# Fitting an antibody to a RelE/ParE family toxin

A methionine juts from a helix of the target, with lysines and an arginine nearby and the chain's first strand alongside. This surface belongs to a type II toxin-antitoxin system RelE/ParE family toxin from Bryobacterales, and the binder is an antibody Fv.

Target sequence: MTRKVAYQGAVFAIAFAREQCGAYPGCEFFDGLAQLDKAKLMALFRIAGDHGKFFNPEKFGDLRGGLFEFKSFHIRMPFAYAKNERGLILITHGFIKKKAKTPKEEIARAWRIYEEDQAQTKLTIVGKTKR

Starting antibody: VH: QVQLQESGPGLVKPSQTLSLTCTVSGYSGNTPDQWNWIRQHPGKGLEWIGYIAFTGYTNYNPSLKSRVTISRDTSKNQFSLKLSSVTAADTAVYYCARTYFYLDYWGQGTLVTVSS VL: DVVMTQSPLSLPVTLGQPASISCRSSQSLLDPDVPPLLEWFQQRPGQSPRLLIYGASTRASGVPDRFSGSGSGTDFTLKISRVEAEDVGVYYCYQTQYNPPTFGQGTKLEIK

This is the structural model for those sequences.
Amino acid sequence: MTRKVAYQGAVFAIAFAREQCGAYPGCEFFDGLAQLDKAKLMALFRIAGDHGKFFNPEKFGDLRGGLFEFKSFHIRMPFAYAKNERGLILITHGFIKKKAKTPKEEIARAWRIYEEDQAQTKLTIVGKTKR
Amino acid sequence: QVQLQESGPGLVKPSQTLSLTCTVSGYSGNTPDQWNWIRQHPGKGLEWIGYIAFTGYTNYNPSLKSRVTISRDTSKNQFSLKLSSVTAADTAVYYCARTYFYLDYWGQGTLVTVSS
Amino acid sequence: DVVMTQSPLSLPVTLGQPASISCRSSQSLLDPDVPPLLEWFQQRPGQSPRLLIYGASTRASGVPDRFSGSGSGTDFTLKISRVEAEDVGVYYCYQTQYNPPTFGQGTKLEIK
Repeated sequence: MTRKVAYQGAVFAIAFAREQCGAYPGCEFFDGLAQLDKAKLMALFRIAGDHGKFFNPEKFGDLRGGLFEFKSFHIRMPFAYAKNERGLILITHGFIKKKAKTPKEEIARAWRIYEEDQAQTKLTIVGKTKR
Repeated sequence: QVQLQESGPGLVKPSQTLSLTCTVSGYSGNTPDQWNWIRQHPGKGLEWIGYIAFTGYTNYNPSLKSRVTISRDTSKNQFSLKLSSVTAADTAVYYCARTYFYLDYWGQGTLVTVSS
Repeated sequence: DVVMTQSPLSLPVTLGQPASISCRSSQSLLDPDVPPLLEWFQQRPGQSPRLLIYGASTRASGVPDRFSGSGSGTDFTLKISRVEAEDVGVYYCYQTQYNPPTFGQGTKLEIK
């Protein structure tokens, strides 16, 4: 199974998490965005992938517990660092923010997708050899 | 290197459906690409028809969307264009092309003539 | 639809001389976070289009440095510093910032 990589940075690969059913909710959301919105999110993926740290609260959010989000206007894409793969950031999904705070339902959804992805030991990045 | 090749009938009768396939080779990436169809009318400019994304999401030119279907067969590394109810105005060279941030690879093009 | 207007539509140039092609967008492509989503293509006779410039000013891989792009907002320019015989063809600008993506009408470059 090959991971879907949004951006391969100098420090991290930014990839979309896979649900157990085989879907990639973050990739599906990203594919449906307008081209300008994609370009803005890709700029954020580049920052995270090339530097591994981010401090601009208008572009990156901390959702607590090791969950974060990319932010562009009303668009939110939650992400977390993979626990079983060095140099990997996993985008769980995307949503349109309607309230000042990220809904608890979106946080729960992000963790479910993350845990389903992390349970799949057969996911690999193209061109990398397991161990 | 990514390579794209269009295939399909070069002649289509009015009111029928134009059907083309793009075969992608040299592609081993897993990036969220857009797979476009673009056409060029004789002696005229280029017109974007639509794309299908990796996930199957489609986006069509509003001027054509009532007549356009773009689909993909991931098992064959192919994506296809169907344009229904064609007229002589649909005579063009049809290109398939890839977007990864920008439109960087084009097929060689195939002429489709709509004529009785 | 965003209209991309190219000028001139036909451009005869003496070999070795500079050429300049204008592209004007009916809506601004200005954005505070990203470069304009504006691309330039070259189509040589009998060939498919080839990407020259993306982001209004960034040369694509393998494109000679005699090609340069500039502009912002609504006005964009492709320049060829010294035209060579192989530069004959039609040049298109293309915006993807607004749906649907749209091309300019094309500029046919010919050697006098």

All structures here are computed, and every effect on binding is an estimate that no experiment has checked. Antibody residues are labeled heavy or light and numbered sequentially along each chain, not by an antibody numbering scheme.

## Around CDR-H2

The first design makes two swaps, heavy Thr55 to Ser and heavy Thr99 to Gln. Heavy Thr55, in CDR-H2, rests against target Cys27, Glu28 and Asp31, and hydrogen-bonds to that aspartate through both backbone and side chain. Heavy Thr99, in CDR-H3, only grazes target Gln35.

The pair is expected to enhance affinity and becomes the current lead. The serine keeps the hydrogen bonds but leaves target Cys27, while the glutamine still only grazes target Gln35. These contacts do not explain the gain, and neither swap can take the credit alone.

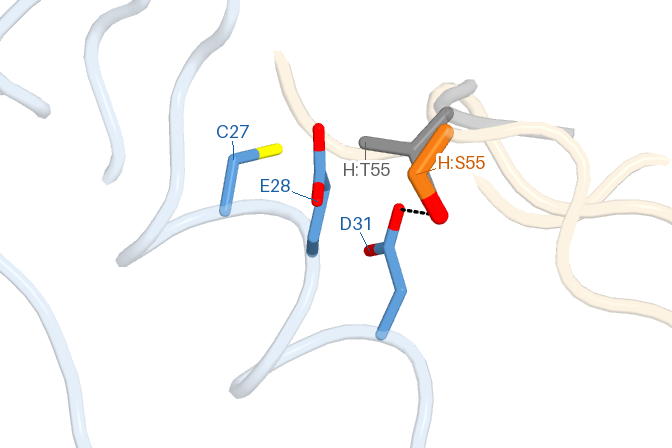
Heavy Thr55 to Ser beside target Cys27, Glu28 and Asp31, with the old side chain gray, the new one orange and target residues blue. Dashes in these pictures mark polar contacts in a single prediction; the text counts only contacts that most of the models share.

Next comes heavy Phe54 to Asp. In the current lead, this CDR-H2 ring lies against target Lys4 and Cys27.

The design is a better predicted binder, and the swap is carried forward. The aspartate gives up the ring's packing and forms a salt bridge with target Lys4. A carboxylate probably suits the lysine's charged tip better than a hydrophobic ring does.

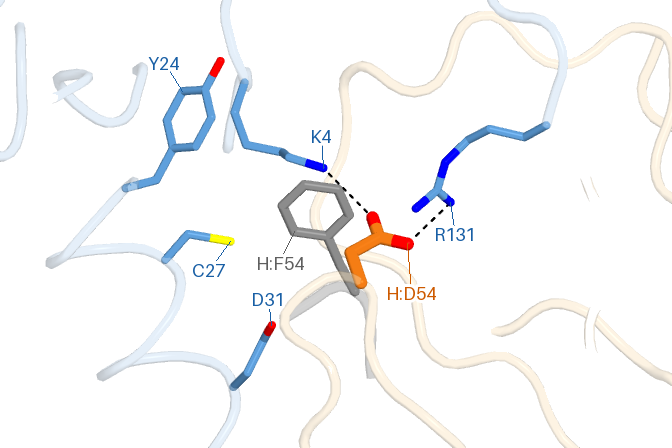
Heavy Phe54 to Asp, shown with target Lys4, Tyr24, Cys27, Asp31 and Arg131.

## CDR-H3 and the target's methionine

Heavy Phe101 to Glu replaces a CDR-H3 ring that touches target Phe30, Lys38 and Met42.

The calculation favors the swap, and it joins the current lead. The glutamate stays against target Met42 and reaches Arg46 to form a salt bridge. A long, flexible side chain with a polar end may suit this spot because it can lie along the methionine while its tip meets charged groups or water.

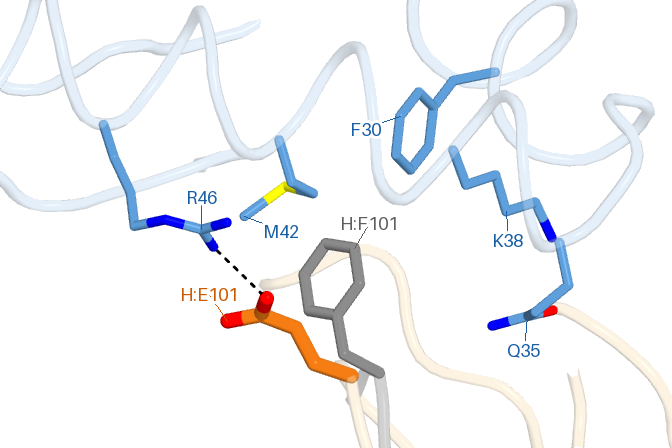
Heavy Phe101 to Glu among target Phe30, Gln35, Lys38, Met42 and Arg46.

One position earlier, the swap is heavy Tyr100 to Val. The tyrosine hydrogen-bonds to the backbone of target Ala6 and leans on Met42.

This swap is expected to reduce affinity, so the tyrosine stays. Valine makes no lasting contact with the target, and a new hydrogen bond from heavy Tyr51 to target Lys38 does not make up the difference. The small, branched side chain is probably too short to span the gap.

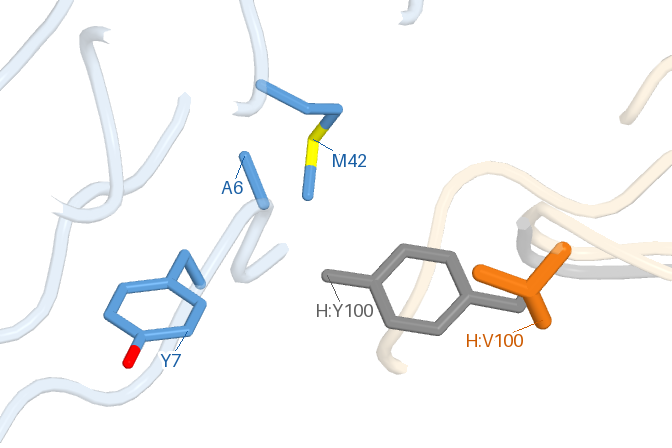
Heavy Tyr100 to Val near target Ala6, Tyr7 and Met42.

The following design combines heavy Gln34 to Asn with heavy Tyr100 to Phe. The glutamine, in CDR-H1, hydrogen-bonds to target Gln35, and the tyrosine contacts target Ala6 and Met42.

Predicted affinity is about the same, and the current lead stands. Both residues lose their hydrogen bonds: the shorter asparagine merely brushes target Gln35 and Lys38, while the phenylalanine keeps only the contact with target Met42. This suggests that the ring matters more than the hydroxyl at heavy position 100, although the two swaps could offset each other.

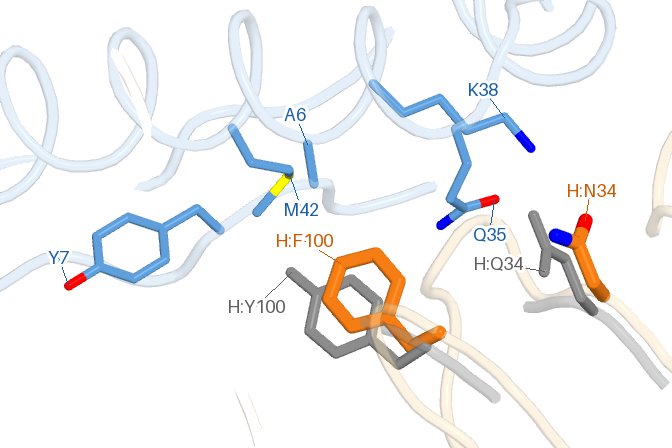
Heavy Tyr100 to Phe and heavy Gln34 to Asn, with target Ala6, Tyr7, Gln35, Lys38 and Met42.

Heavy Glu101 to Arg reverses the charge of the residue that lies along target Met42 and pairs with Arg46.

The calculation has no clear preference, so the glutamate is kept. The new arginine still touches target Met42 but brings a positive charge close to Arg46. Elsewhere, heavy Asn30 gains contacts with target Thr2 and Arg3, including a hydrogen bond to the threonine's backbone, which may compensate. The salt bridge therefore looks dispensable, and glutamate's earlier advantage may owe more to flexibility and polarity than to the sign of its charge.

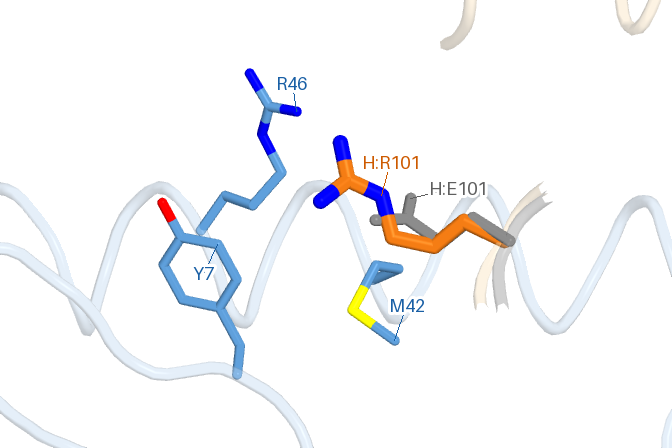
Heavy Glu101 to Arg beside target Tyr7, Met42 and Arg46.

## Loops along the target's first strand and helices

Heavy Thr31 to Ile is paired with light Gln97 to Phe. The threonine, in CDR-H1, has only glancing contact with target Lys4 and Val5. The glutamine, in CDR-L3, sits against target Leu36.

The result is a poorer predicted binder, and neither swap is kept. The isoleucine packs against target Lys4, Phe16 and Cys27 and forms a backbone hydrogen bond with Val5, while heavy Asn30 loses its own bond to that valine. The phenylalanine still meets target Leu36, and heavy Tyr51 gains a hydrogen bond to target Lys38. A shift in how CDR-H1 meets the strand may outweigh the added packing, but either swap could be responsible.

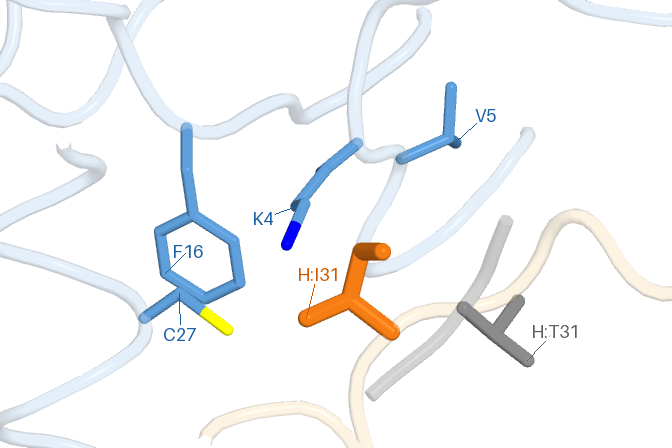
Heavy Thr31 to Ile with target Lys4, Val5, Phe16 and Cys27.

Another design joins heavy Thr31 to Ser with light Leu37 to Val. While the threonine skims target Lys4 and Val5, the CDR-L1 leucine nestles against target Gln35, Leu36 and Ala39.

The calculation strongly disfavors this pair, and the current lead is unchanged. The serine grazes only target Val5, and the valine scarcely reaches Leu36 and Ala39, though light Thr96 picks up contact with target Gln35. Loss of the leucine's packing is the likelier cause, but this design does not isolate it.

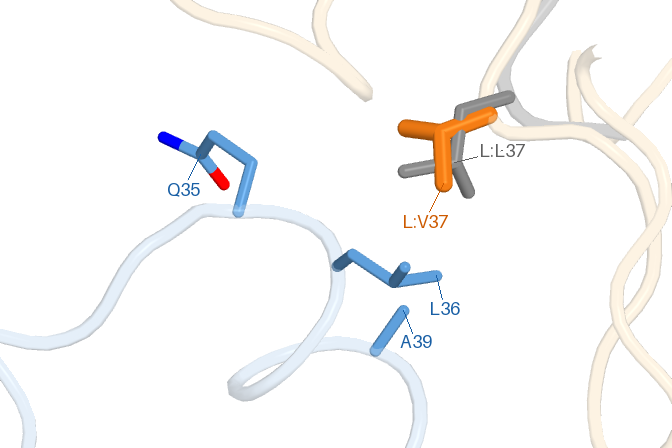
Light Leu37 to Val facing target Gln35, Leu36 and Ala39.

Back in CDR-H3, heavy Tyr100 to Trp enlarges the aromatic residue that links the backbone of target Ala6 with Met42.

The swap is expected to hurt and is set aside. Tryptophan touches target Ala6, Phe30 and Met42 but loses the hydrogen bond, and heavy Pro32 trades its contact with target Phe30 for one with Cys27. Since phenylalanine seems tolerated without that bond, the likelier problem is bulk that displaces neighboring CDR-H1.

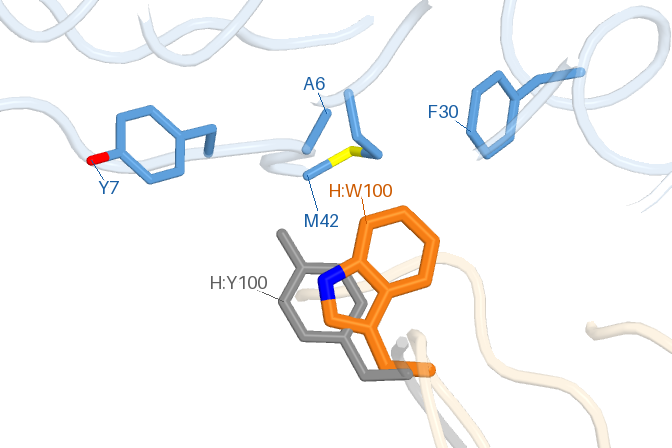
Heavy Tyr100 to Trp among target Ala6, Tyr7, Phe30 and Met42.

Light Leu37 to Trp puts a double ring where the leucine meets target Gln35, Leu36 and Ala39.

This design is a far poorer predicted binder, so the leucine remains. The model gives no reliable placement from which to read new contacts. One plausible explanation is that the space against the helix cannot hold so large a side chain.

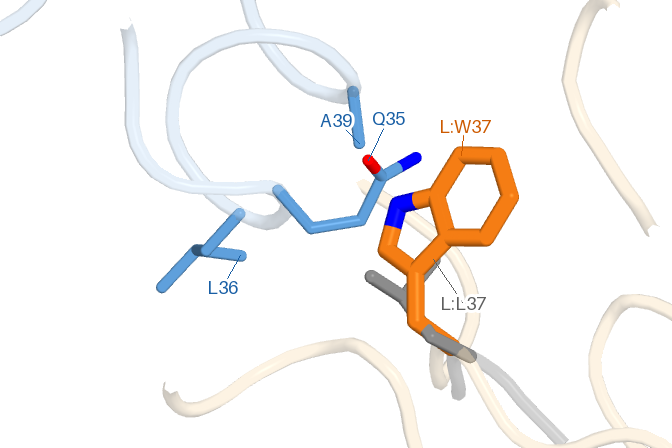
Light Leu37 to Trp, shown with target Gln35, Leu36 and Ala39.

Heavy Asn30 to Leu changes a CDR-H1 residue whose backbone hydrogen-bonds to that of target Val5.

The swap is disfavored by the calculation and is dropped. Leucine preserves the backbone bond and adds contact with target Val126, so the contacts offer no clear reason for the decline. A polar side chain may simply suit this location better.

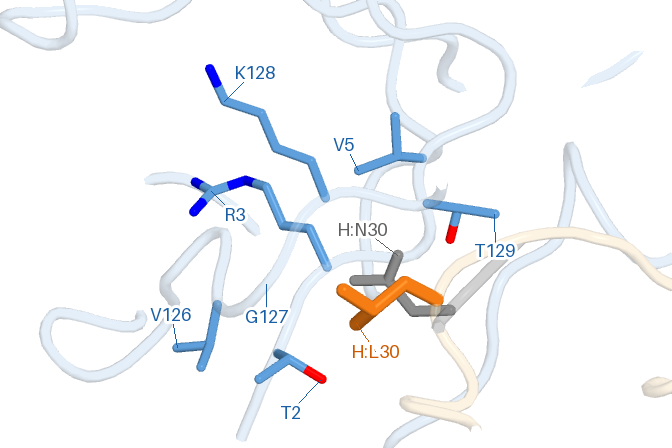
Heavy Asn30 to Leu near target Thr2, Arg3, Val5 and the stretch from Val126 to Thr129.

## Near the target's basic side chains

In CDR-L1, light Val34 to Phe enlarges a side chain that rests on target Ala39 and Lys40.

The change is expected to reduce affinity, and the valine stays. The ring keeps those contacts and adds target Leu36, but neighboring light Asp33 loses its packing against target Lys40 and its salt bridge with Lys59. The extra bulk appears to cost the loop more than it adds.

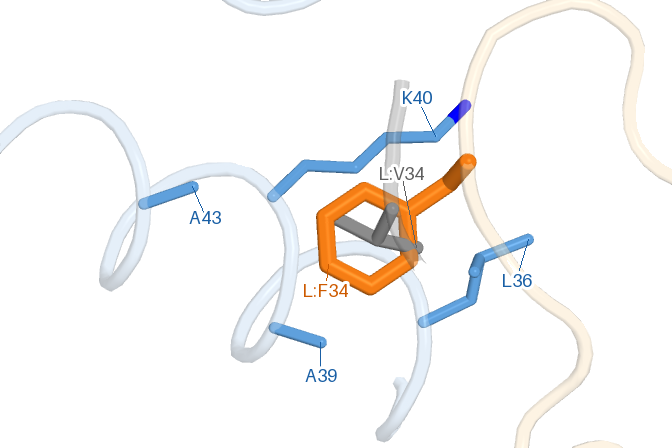
Light Val34 to Phe beside target Leu36, Ala39, Lys40 and Ala43.

Light Asp31 to Tyr, in the same loop, replaces a residue that touches target Leu36 and forms a salt bridge with Lys40.

The design is a poorer predicted binder and is not carried forward. Tyrosine packs against both residues and hydrogen-bonds to the lysine, but the charge pairing is gone. Packing is also lost between heavy Tyr100 and target Met42, light Asp33 and target Lys40, and light Val34 and target Ala39. The compact acid probably both matches the lysine and lets other residues sit closely.

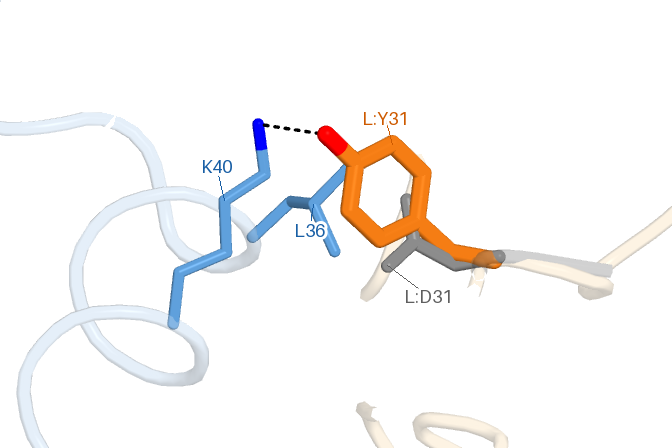
Light Asp31 to Tyr with target Leu36 and Lys40.

Heavy Asp54 to His comes together with heavy Glu101 to Trp. The aspartate pairs with target Lys4, and the glutamate pairs with target Arg46 while touching Met42.

The combination is expected to reduce affinity sharply, and the current lead holds. Histidine lies against target Lys4 and Cys27, and tryptophan against target Tyr7, Met42 and Arg46, but neither forms a salt bridge. This agrees with the earlier predicted gains from replacing rings at these positions, although the loss cannot be divided between the swaps.

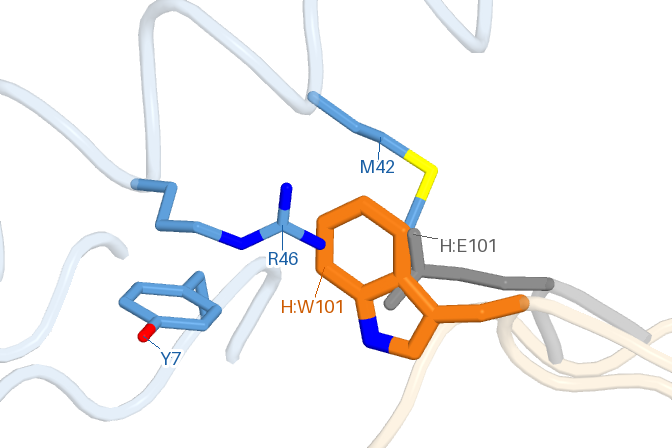
Heavy Glu101 to Trp beside target Tyr7, Met42 and Arg46.

## The whole interface

The best design overall carries heavy Phe54 to Asp, Thr55 to Ser, Thr99 to Gln and Phe101 to Glu, with the light chain unchanged. It is a far better predicted binder than the starting antibody, and its interface is modeled with confidence.

Final antibody: VH: QVQLQESGPGLVKPSQTLSLTCTVSGYSGNTPDQWNWIRQHPGKGLEWIGYIADSGYTNYNPSLKSRVTISRDTSKNQFSLKLSSVTAADTAVYYCARQYEYLDYWGQGTLVTVSS VL: DVVMTQSPLSLPVTLGQPASISCRSSQSLLDPDVPPLLEWFQQRPGQSPRLLIYGASTRASGVPDRFSGSGSGTDFTLKISRVEAEDVGVYYCYQTQYNPPTFGQGTKLEIK

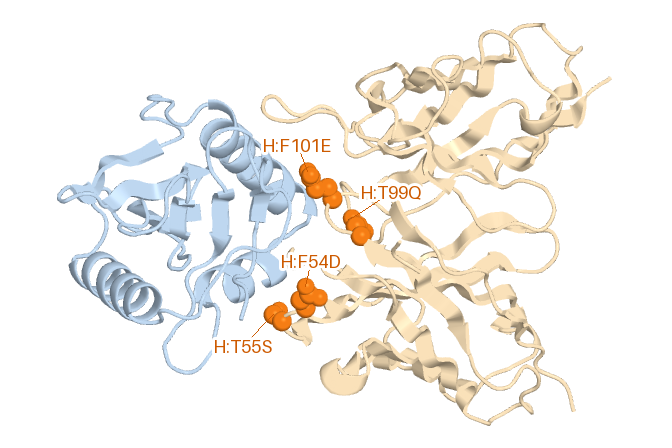
The final complex, with the target pale blue, the antibody pale orange and side chains that differ from the start as orange spheres.

The predictions favor compact acids facing the target's lysines: heavy Asp54 at target Lys4, and light Asp31 and Asp33 around target Lys40 and Lys59. Beside target Met42, they favor a single aromatic ring at heavy position 100 and a long, flexible side chain of either charge at heavy position 101. Heavy Asn30 holds the target's first strand through its backbone, and a small hydroxyl residue at heavy position 55 bonds to target Asp31. Against the helix around target Ala39, modest aliphatic side chains fare best, with valine at light position 34 and leucine at light position 37.

The same predictions argue against rings at heavy positions 54 and 101 or light positions 31, 34 and 37. They also disfavor leucine at heavy position 30, valine or tryptophan at heavy position 100, and probably a shorter residue at light position 37. On this surface, matching size and polarity is expected to help more than adding hydrophobic bulk.